Side-chain changes in a nanobody against a bacterial JAB domain-containing protein

The target is a bacterial JAB domain-containing protein: MNPREVCLLIGRGGEVLWSEASDSAVSLPDSRARWEALWRLRGEVEEIAHSHPLGPLAFSAEDETTMEALLLALGRPLRFSVVAPGGTLLRADGREALLAEEPPWVALLRAHSGMT

The starting nanobody, numbered sequentially along its chain, is: ELQLVESGGGLVQAGGSLTVSCAASGRTSGIFLMGWSRQAPGKERELVAGIFSDDFIFYADSVKGRFTISRDNAKNTLYLQMNSLKPEDTAMYYCAAVRRPRGGGSGPEKIRYWGQGTQVTVSG

Modelled complex:
Amino acid sequence: MNPREVCLLIGRGGEVLWSEASDSAVSLPDSRARWEALWRLRGEVEEIAHSHPLGPLAFSAEDETTMEALLLALGRPLRFSVVAPGGTLLRADGREALLAEEPPWVALLRAHSGMT
Amino acid sequence: ELQLVESGGGLVQAGGSLTVSCAASGRTSGIFLMGWSRQAPGKERELVAGIFSDDFIFYADSVKGRFTISRDNAKNTLYLQMNSLKPEDTAMYYCAAVRRPRGGGSGPEKIRYWGQGTQVTVSG
């Protein structure tokens, strides 16, 4: 499988509510379907995760813009994660942490993203 | 630098209509999300309507069916048409924008922008 960026919307307890894969290993282009799903699920989403199958393990400038837009649109705290082959970076409440223990959905995201 | 200036606020009777405008100037390219927030006395700001760069439009439940967001790209202007106004709609209305950085620059880039606000007061 060719590497590709994948986005997950994650609910309470780590439930995967919705997913979308791009055709690109390095970008998640804007998607009406993703915004519609996010708005439909806005009462349930706790975390938005996406993958960088080729790295880096860091939020890009485009990720920063997306995170700010989602915080503004939903008007409440959200968790954001980026998953790369070497780890998962979590941002919550303006703080970042490399996860010592990865939730089960991380392995699924890596597989769908072509990292395994 | 991107600047947002609101106008069109005022006093209106309950059941009436009003349109507020937000003129964007300066670095207007790369706007990813524009929207209208409001803040009533003693309350937190609440985003009531927004439009993403791909024209996906959303509304808070409290205004859906009564408010219409639109934009005129030629004038770099965002509008909020407010119909069937209620006293509960009384607030300072702020234009908000999230702009993508151009990339290639050094140092932090501002990405969230606010206007100064325009007051809407609904009486009766």
């Amino acid at each position: 499988m060719n590497p590709r960026e994948v986005c997950l919307l994650i609910g309470r307890g780590g439930e995967v509510l919705w997913s979308e894969a791009s055709d690109s290993a390095v970008s998640l282009p804007d998607s009406r379907a993703r915004w519609e799903a996010l708005w439909r699920l806005r009462g349930e989403v706790e975390e938005i995760a996406h993958s960088h199958p080729l790295g880096p393990l860091a939020f890009s400038a485009e990720d920063e813009t997306t995170m700010e837009a989602l915080l503004l649109a939903l008007g409440r705290p959200l968790r954001f994660s980026v998953v790369a082959p070497g780890g998962t970076l979590l941002r919550a409440d303006g703080r970042e942490a490399l996860l010592a223990e990865e939730p089960p959905w991380v392995a699924l995201l890596r597989a769908h993203s072509g990292m395994t | 630098e991107l600047q947002l200036v609101e106008s069109g606020g005022g006093l209106v009777q309950a059941g009436g209509s009003l349109t507020v405008s937000c003129a964007a100037s300066g670095r207007t390219s790369g706007i990813f999300l524009m929207g209208w927030s409001r803040q009533a006395p003693g309350k937190e700001r609440e985003l009531v309507a927004g439009i993403f760069s791909d024209d996906f439009i959303f509304y808070a439940d409290s205004v859906k069916g009564r408010f219409t967001i639109s934009r005129d790209n030629a004038k770099n202007t965002l509008y909020l048409q407010m119909n069937s106004l209620k006293p509960e709609d009384t607030a300072m209305y702020y234009c908000a924008a999230v702009r993508r950085p151009r990339g290639g620059g050094s140092g932090p880039e501002k990405i969230r922008y606010w206007g100064q606000g325009t007051q809407v007061t609904v009486s009766g």

All structures and shifts in binding described here are computed, and none has been checked by experiment.

The first candidate puts tyrosine in place of Phe56, in the binder's CDR2 loop, and the result is a large predicted loss. Phe56 rests against the target's Trp35, Glu36 and Trp39, whereas the tyrosine version cannot be placed reliably on the target. Tyrosine adds only a hydroxyl, which suggests that this largely aromatic patch lacks either room or a partner for it.

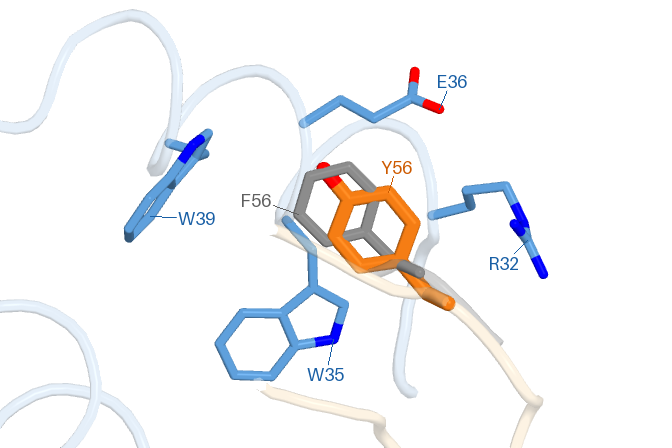
Tyrosine (orange) in place of binder Phe56 (gray), with target Arg32, Trp35, Glu36 and Trp39 (blue). In every panel, a dashed line is a polar contact in that particular model; some don't hold up in repeat predictions, and the text doesn't count them.

Tyrosine in place of Asp54, also in CDR2, leaves predicted binding about the same. The aspartate hydrogen-bonds to the target's Trp35 and the backbone of Arg32, while tyrosine finds no lasting partner. Elsewhere, binder Ile111 gains contact with target Thr65, and binder Val98 loses target Glu68. The hydrogen bonds seem dispensable, and the starting design remains the current lead.

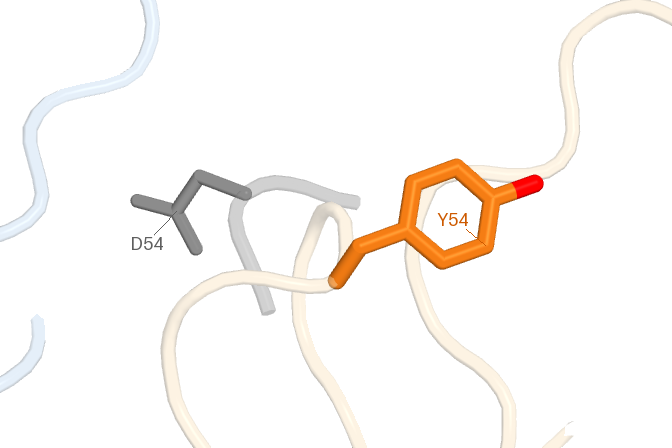
Tyrosine in place of binder Asp54, with the old binder laid onto the new pose.

Tryptophan in place of Phe58 in CDR2 is predicted to impair binding greatly. Phenylalanine lies against the target's Trp39 and Ala73, but with tryptophan no dependable arrangement emerges. The larger ring may not fit the space.

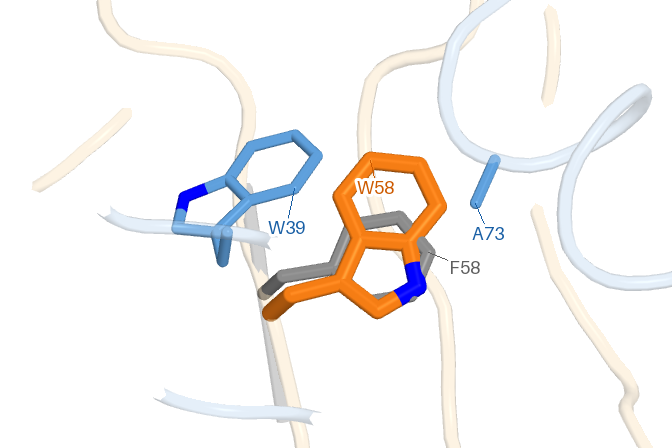
Tryptophan in place of binder Phe58, beside target Trp39 and Ala73.

With asparagine in place of Phe58, predicted binding is much weaker. The binder's position becomes uncertain, so its new contacts are unknown. A polar amide is plausibly a poor match for the nonpolar surfaces of target Trp39 and Ala73.

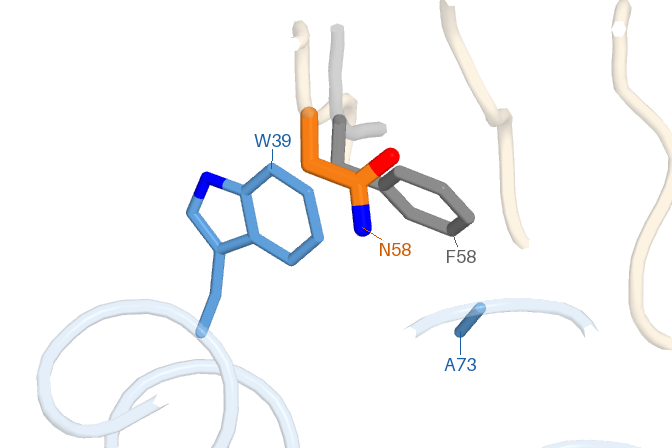
Asparagine in place of binder Phe58, beside target Trp39 and Ala73.

Tyrosine in place of Phe58 brings a large predicted loss. Although the ring that met target Trp39 and Ala73 is retained, the complex is no longer well defined. Burying a hydroxyl without a hydrogen-bond partner is costly, and that may be the difficulty here.

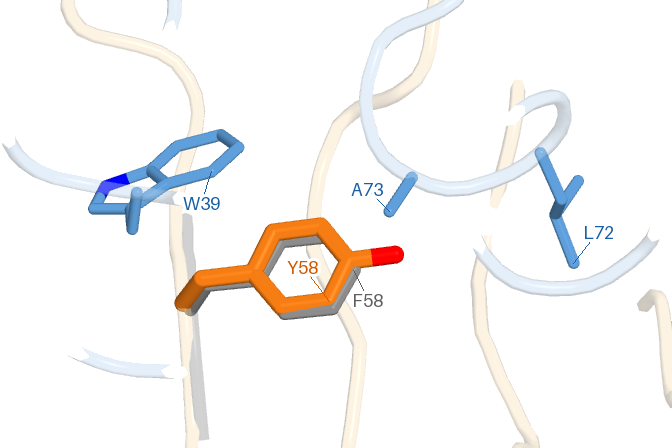
Tyrosine in place of binder Phe58, with target Trp39, Leu72 and Ala73.

Arginine in place of Phe58 is predicted to impair binding, though less severely. Again there is no trustworthy pose to inspect. A long, charged side chain probably suits target Trp39 and Ala73 less well than the phenyl ring does.

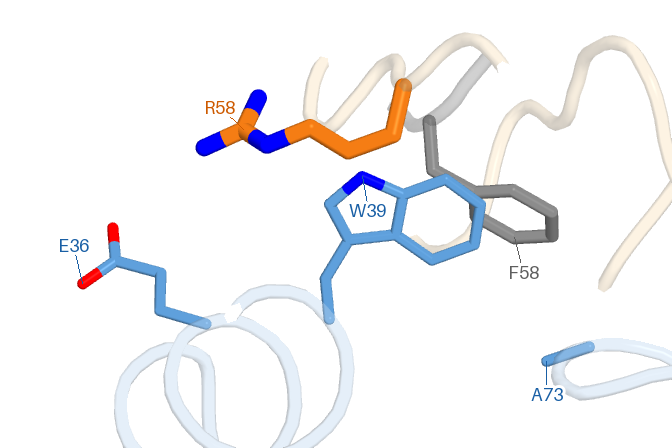
Arginine in place of binder Phe58, with target Glu36, Trp39 and Ala73.

The next candidate has arginine in place of Gly107, in CDR3, and gives a predicted gain. Neither residue stays in touch with the target, so the contacts do not explain it. Arginine might restrict the loop's motion or offer a distant attraction to the target's acidic residues. This candidate becomes the current lead.

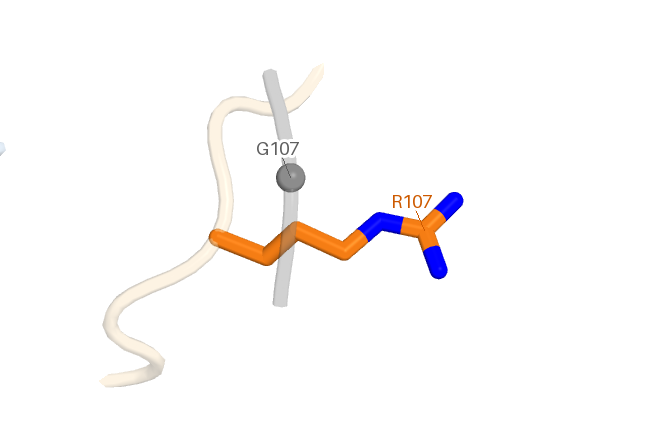
Arginine in place of binder Gly107.

Alanine in place of Phe58 makes little difference to predicted binding, and the current lead keeps phenylalanine. Alanine still touches target Trp39 but no longer reaches Ala73. Its neighbors appear to compensate, as binder Leu47 and Phe52 meet Trp39 and Phe52 also reaches Ala73. Meanwhile, binder Phe32 loses target Trp35, Leu47 loses target Leu72, and binder Arg112 loses its hydrogen bond to the backbone of target Glu68. Position 58 thus seems to tolerate a small nonpolar residue better than a larger or more polar one, although only alanine is tested alongside Arg107.

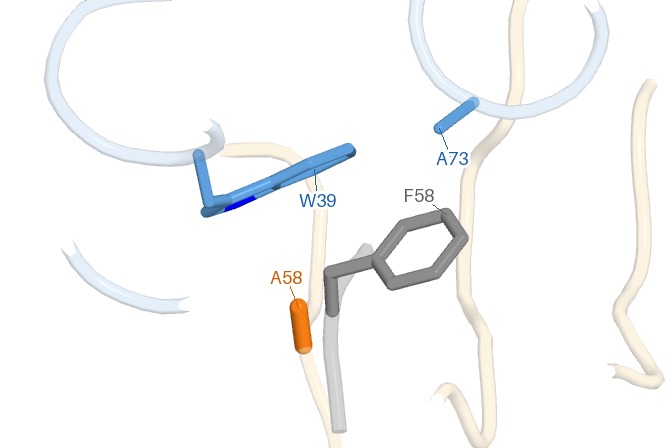
Alanine in place of binder Phe58, beside target Trp39 and Ala73.

Aspartate in place of Tyr59 in CDR2 is predicted to be roughly neutral and is not kept. Either residue only grazes target Trp39, which may explain the tolerance. Binder Leu47 shifts from target Leu72 to Trp39, and binder Ala96 picks up Leu72. Hydrogen bonds from binder Ser53 to target Asp30 and from binder Arg112 to the target's Glu68 backbone disappear.

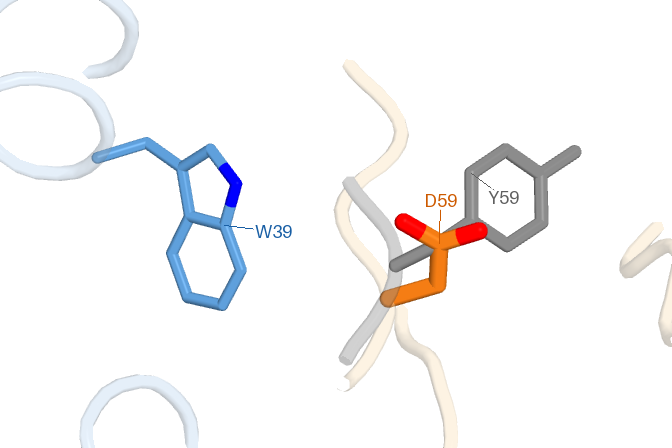
Aspartate in place of binder Tyr59, near target Trp39.

Lysine in place of Pro101 in CDR3 is predicted to improve binding. Proline only brushes the target's Ala61 and Thr65, whereas lysine lies along Ala61 and Glu64 and hydrogen-bonds to Thr65 through its backbone. Binder Ala96 and Arg112 also settle against target Leu72, and Arg112 against Glu68, while binder Ser53 loses its bond to target Asp30. Removing proline probably frees the backbone, and a long, positive side chain suits this acidic helix. The current lead now carries Arg107 and Lys101.

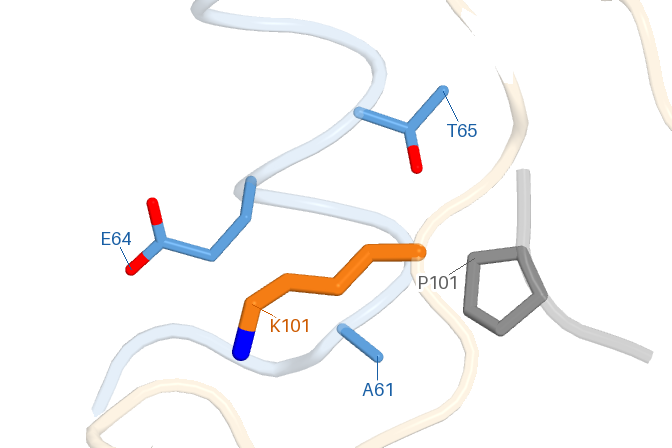
Lysine in place of binder Pro101, with target Ala61, Glu64 and Thr65.

With serine in place of Lys101, predicted binding is far weaker than in the current lead. Serine preserves the backbone bond to target Thr65 and the contact with Ala61, but falls short of Glu64. Freeing the backbone therefore seems insufficient, and lysine's reach, its charge or both are likely to matter.

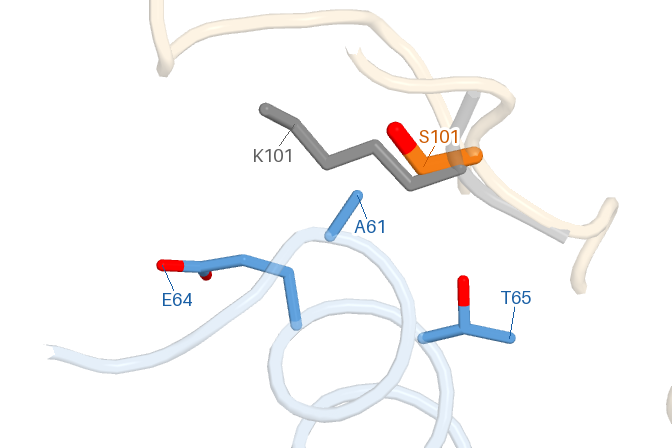
Serine in place of binder Lys101, with target Ala61, Glu64 and Thr65.

Asparagine in place of Arg112 in CDR3 yields a predicted loss. Arginine lies against target Glu68 and Leu72 and forms a salt bridge with Glu68. The shorter, neutral asparagine offers only a hydrogen bond to that glutamate, apparently a poor exchange. Binder Asp54 also loses its bond to target Trp35, and binder Val98 its contact with target Ala69.

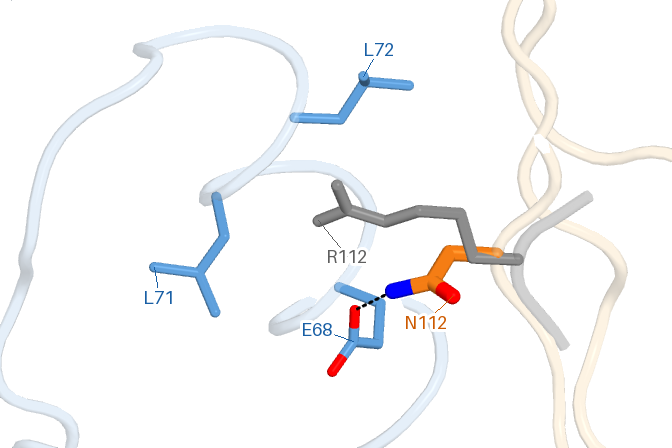
Asparagine in place of binder Arg112, with target Glu68, Leu71 and Leu72.

With leucine in place of Arg99 in CDR3, predicted binding is stronger. Both residues make only glancing contact with target Thr65, so the interface offers no clear reason. An effect on the loop's shape is possible. Leu99 joins Lys101 and Arg107 in the current lead.

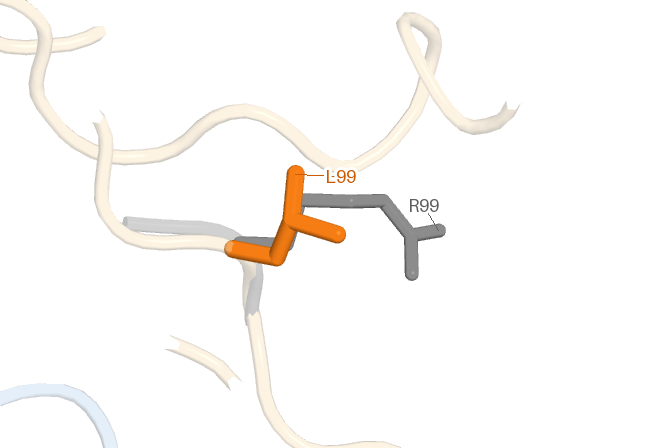
Leucine in place of binder Arg99.

Lysine in place of Ile111 in CDR3 is predicted to impair binding. Like isoleucine, it rests against target Glu68, but it forms no salt bridge. The branched hydrocarbon may cover the glutamate's carbon stem better, so a nearby opposite charge is no guarantee of benefit.

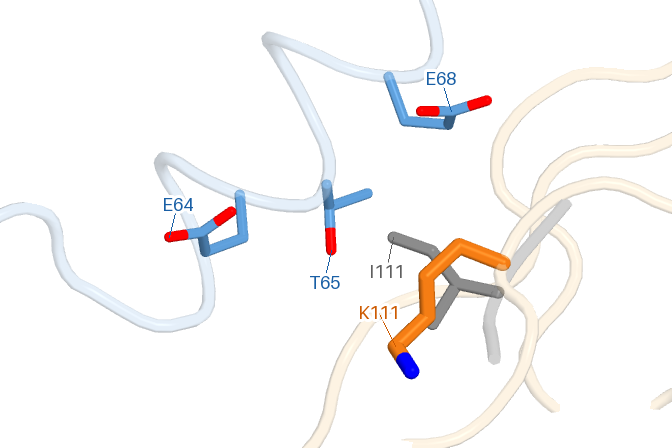
Lysine in place of binder Ile111, with target Glu64, Thr65 and Glu68.

Glycine in place of Asp55 in CDR2 leaves predicted binding essentially unchanged and is not carried forward. Both residues merely skim target Arg32, so the aspartate seems to contribute little despite its complementary charge.

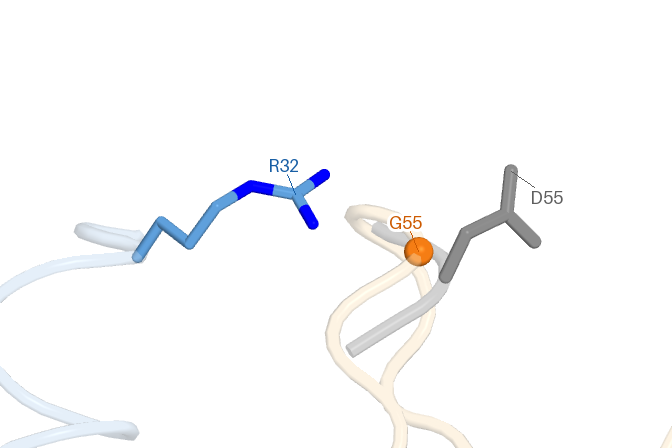
Glycine in place of binder Asp55, near target Arg32.

Aspartate in place of Arg112 causes a large predicted loss. It still touches target Glu68, but the salt bridge gives way to neighboring negative charges, and the contact with target Leu72 is gone. Binder Asp54 again loses its bond to target Trp35. Repulsion would explain why aspartate fares worse than neutral asparagine.

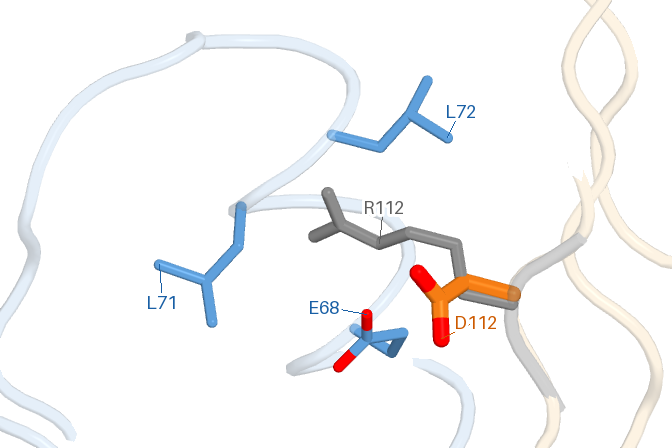
Aspartate in place of binder Arg112, with target Glu68, Leu71 and Leu72.

Leucine in place of Phe52 in CDR2 has no clear predicted effect, and the current lead stands. Leucine maintains the contact with target Trp35, suggesting that a nonpolar side chain need not be aromatic here. Binder Asp54 loses its bond to Trp35 and binder Arg112 its packing against target Glu68, at little apparent cost.

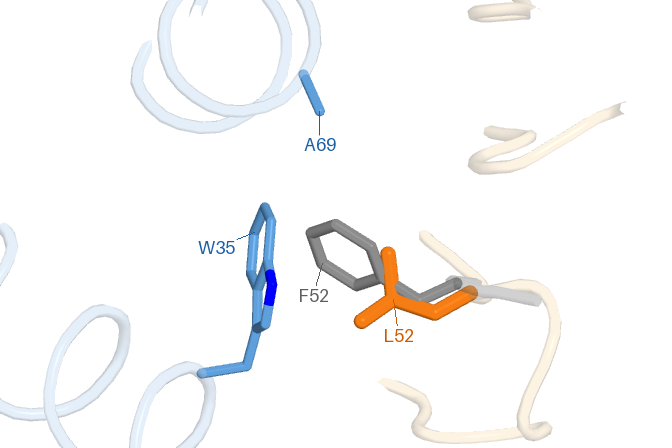
Leucine in place of binder Phe52, with target Trp35 and Ala69.

The best design overall has leucine in place of Arg99, lysine in place of Pro101 and arginine in place of Gly107, all in CDR3. It shows a large predicted gain over the start, and its interface is modelled with confidence.

Its sequence is: ELQLVESGGGLVQAGGSLTVSCAASGRTSGIFLMGWSRQAPGKERELVAGIFSDDFIFYADSVKGRFTISRDNAKNTLYLQMNSLKPEDTAMYYCAAVLRKRGGGSRPEKIRYWGQGTQVTVSG

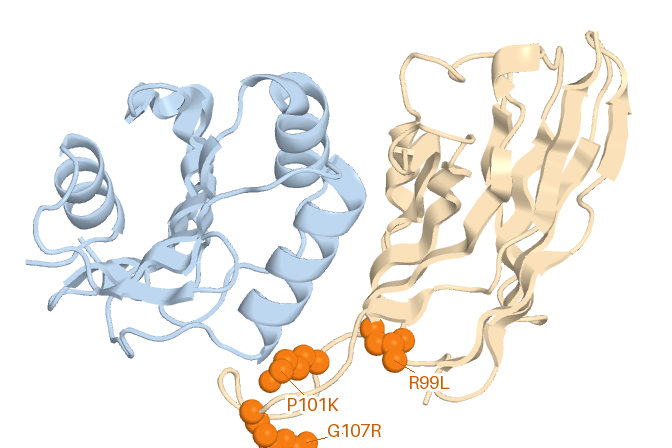
The whole final complex, with the target pale blue, the binder pale orange, and Leu99, Lys101 and Arg107 as orange spheres.

Against this target, the predictions favor nonpolar cover for its Trp35, Trp39, Ala69, Leu72 and Ala73. The binder's Phe32, Phe52, Phe56 and Phe58 meet the tryptophans. Position 56 prefers phenylalanine to tyrosine, position 58 accepts phenylalanine or alanine, and position 52 accepts phenylalanine or leucine. Binder Leu33, Leu47, Ala96, Val98 and Trp114 complete the cover, and salt bridges join binder Asp61 to target Arg42 and binder Arg100 to target Asp30. These positions, like Phe32, are untested.

Along the target's acidic helix, the predictions favor long, positive side chains at particular sites, with binder Lys101 beside Glu64 and binder Arg112 paired with Glu68, while position 111 does better with isoleucine than with lysine. They also favor Leu99 and Arg107 in the binder, for reasons the contacts do not reveal. They argue against a hydroxyl at position 56, extra bulk or polarity at 58, short polar residues at 101 or 112, and a negative charge at 112 facing the target's Glu68.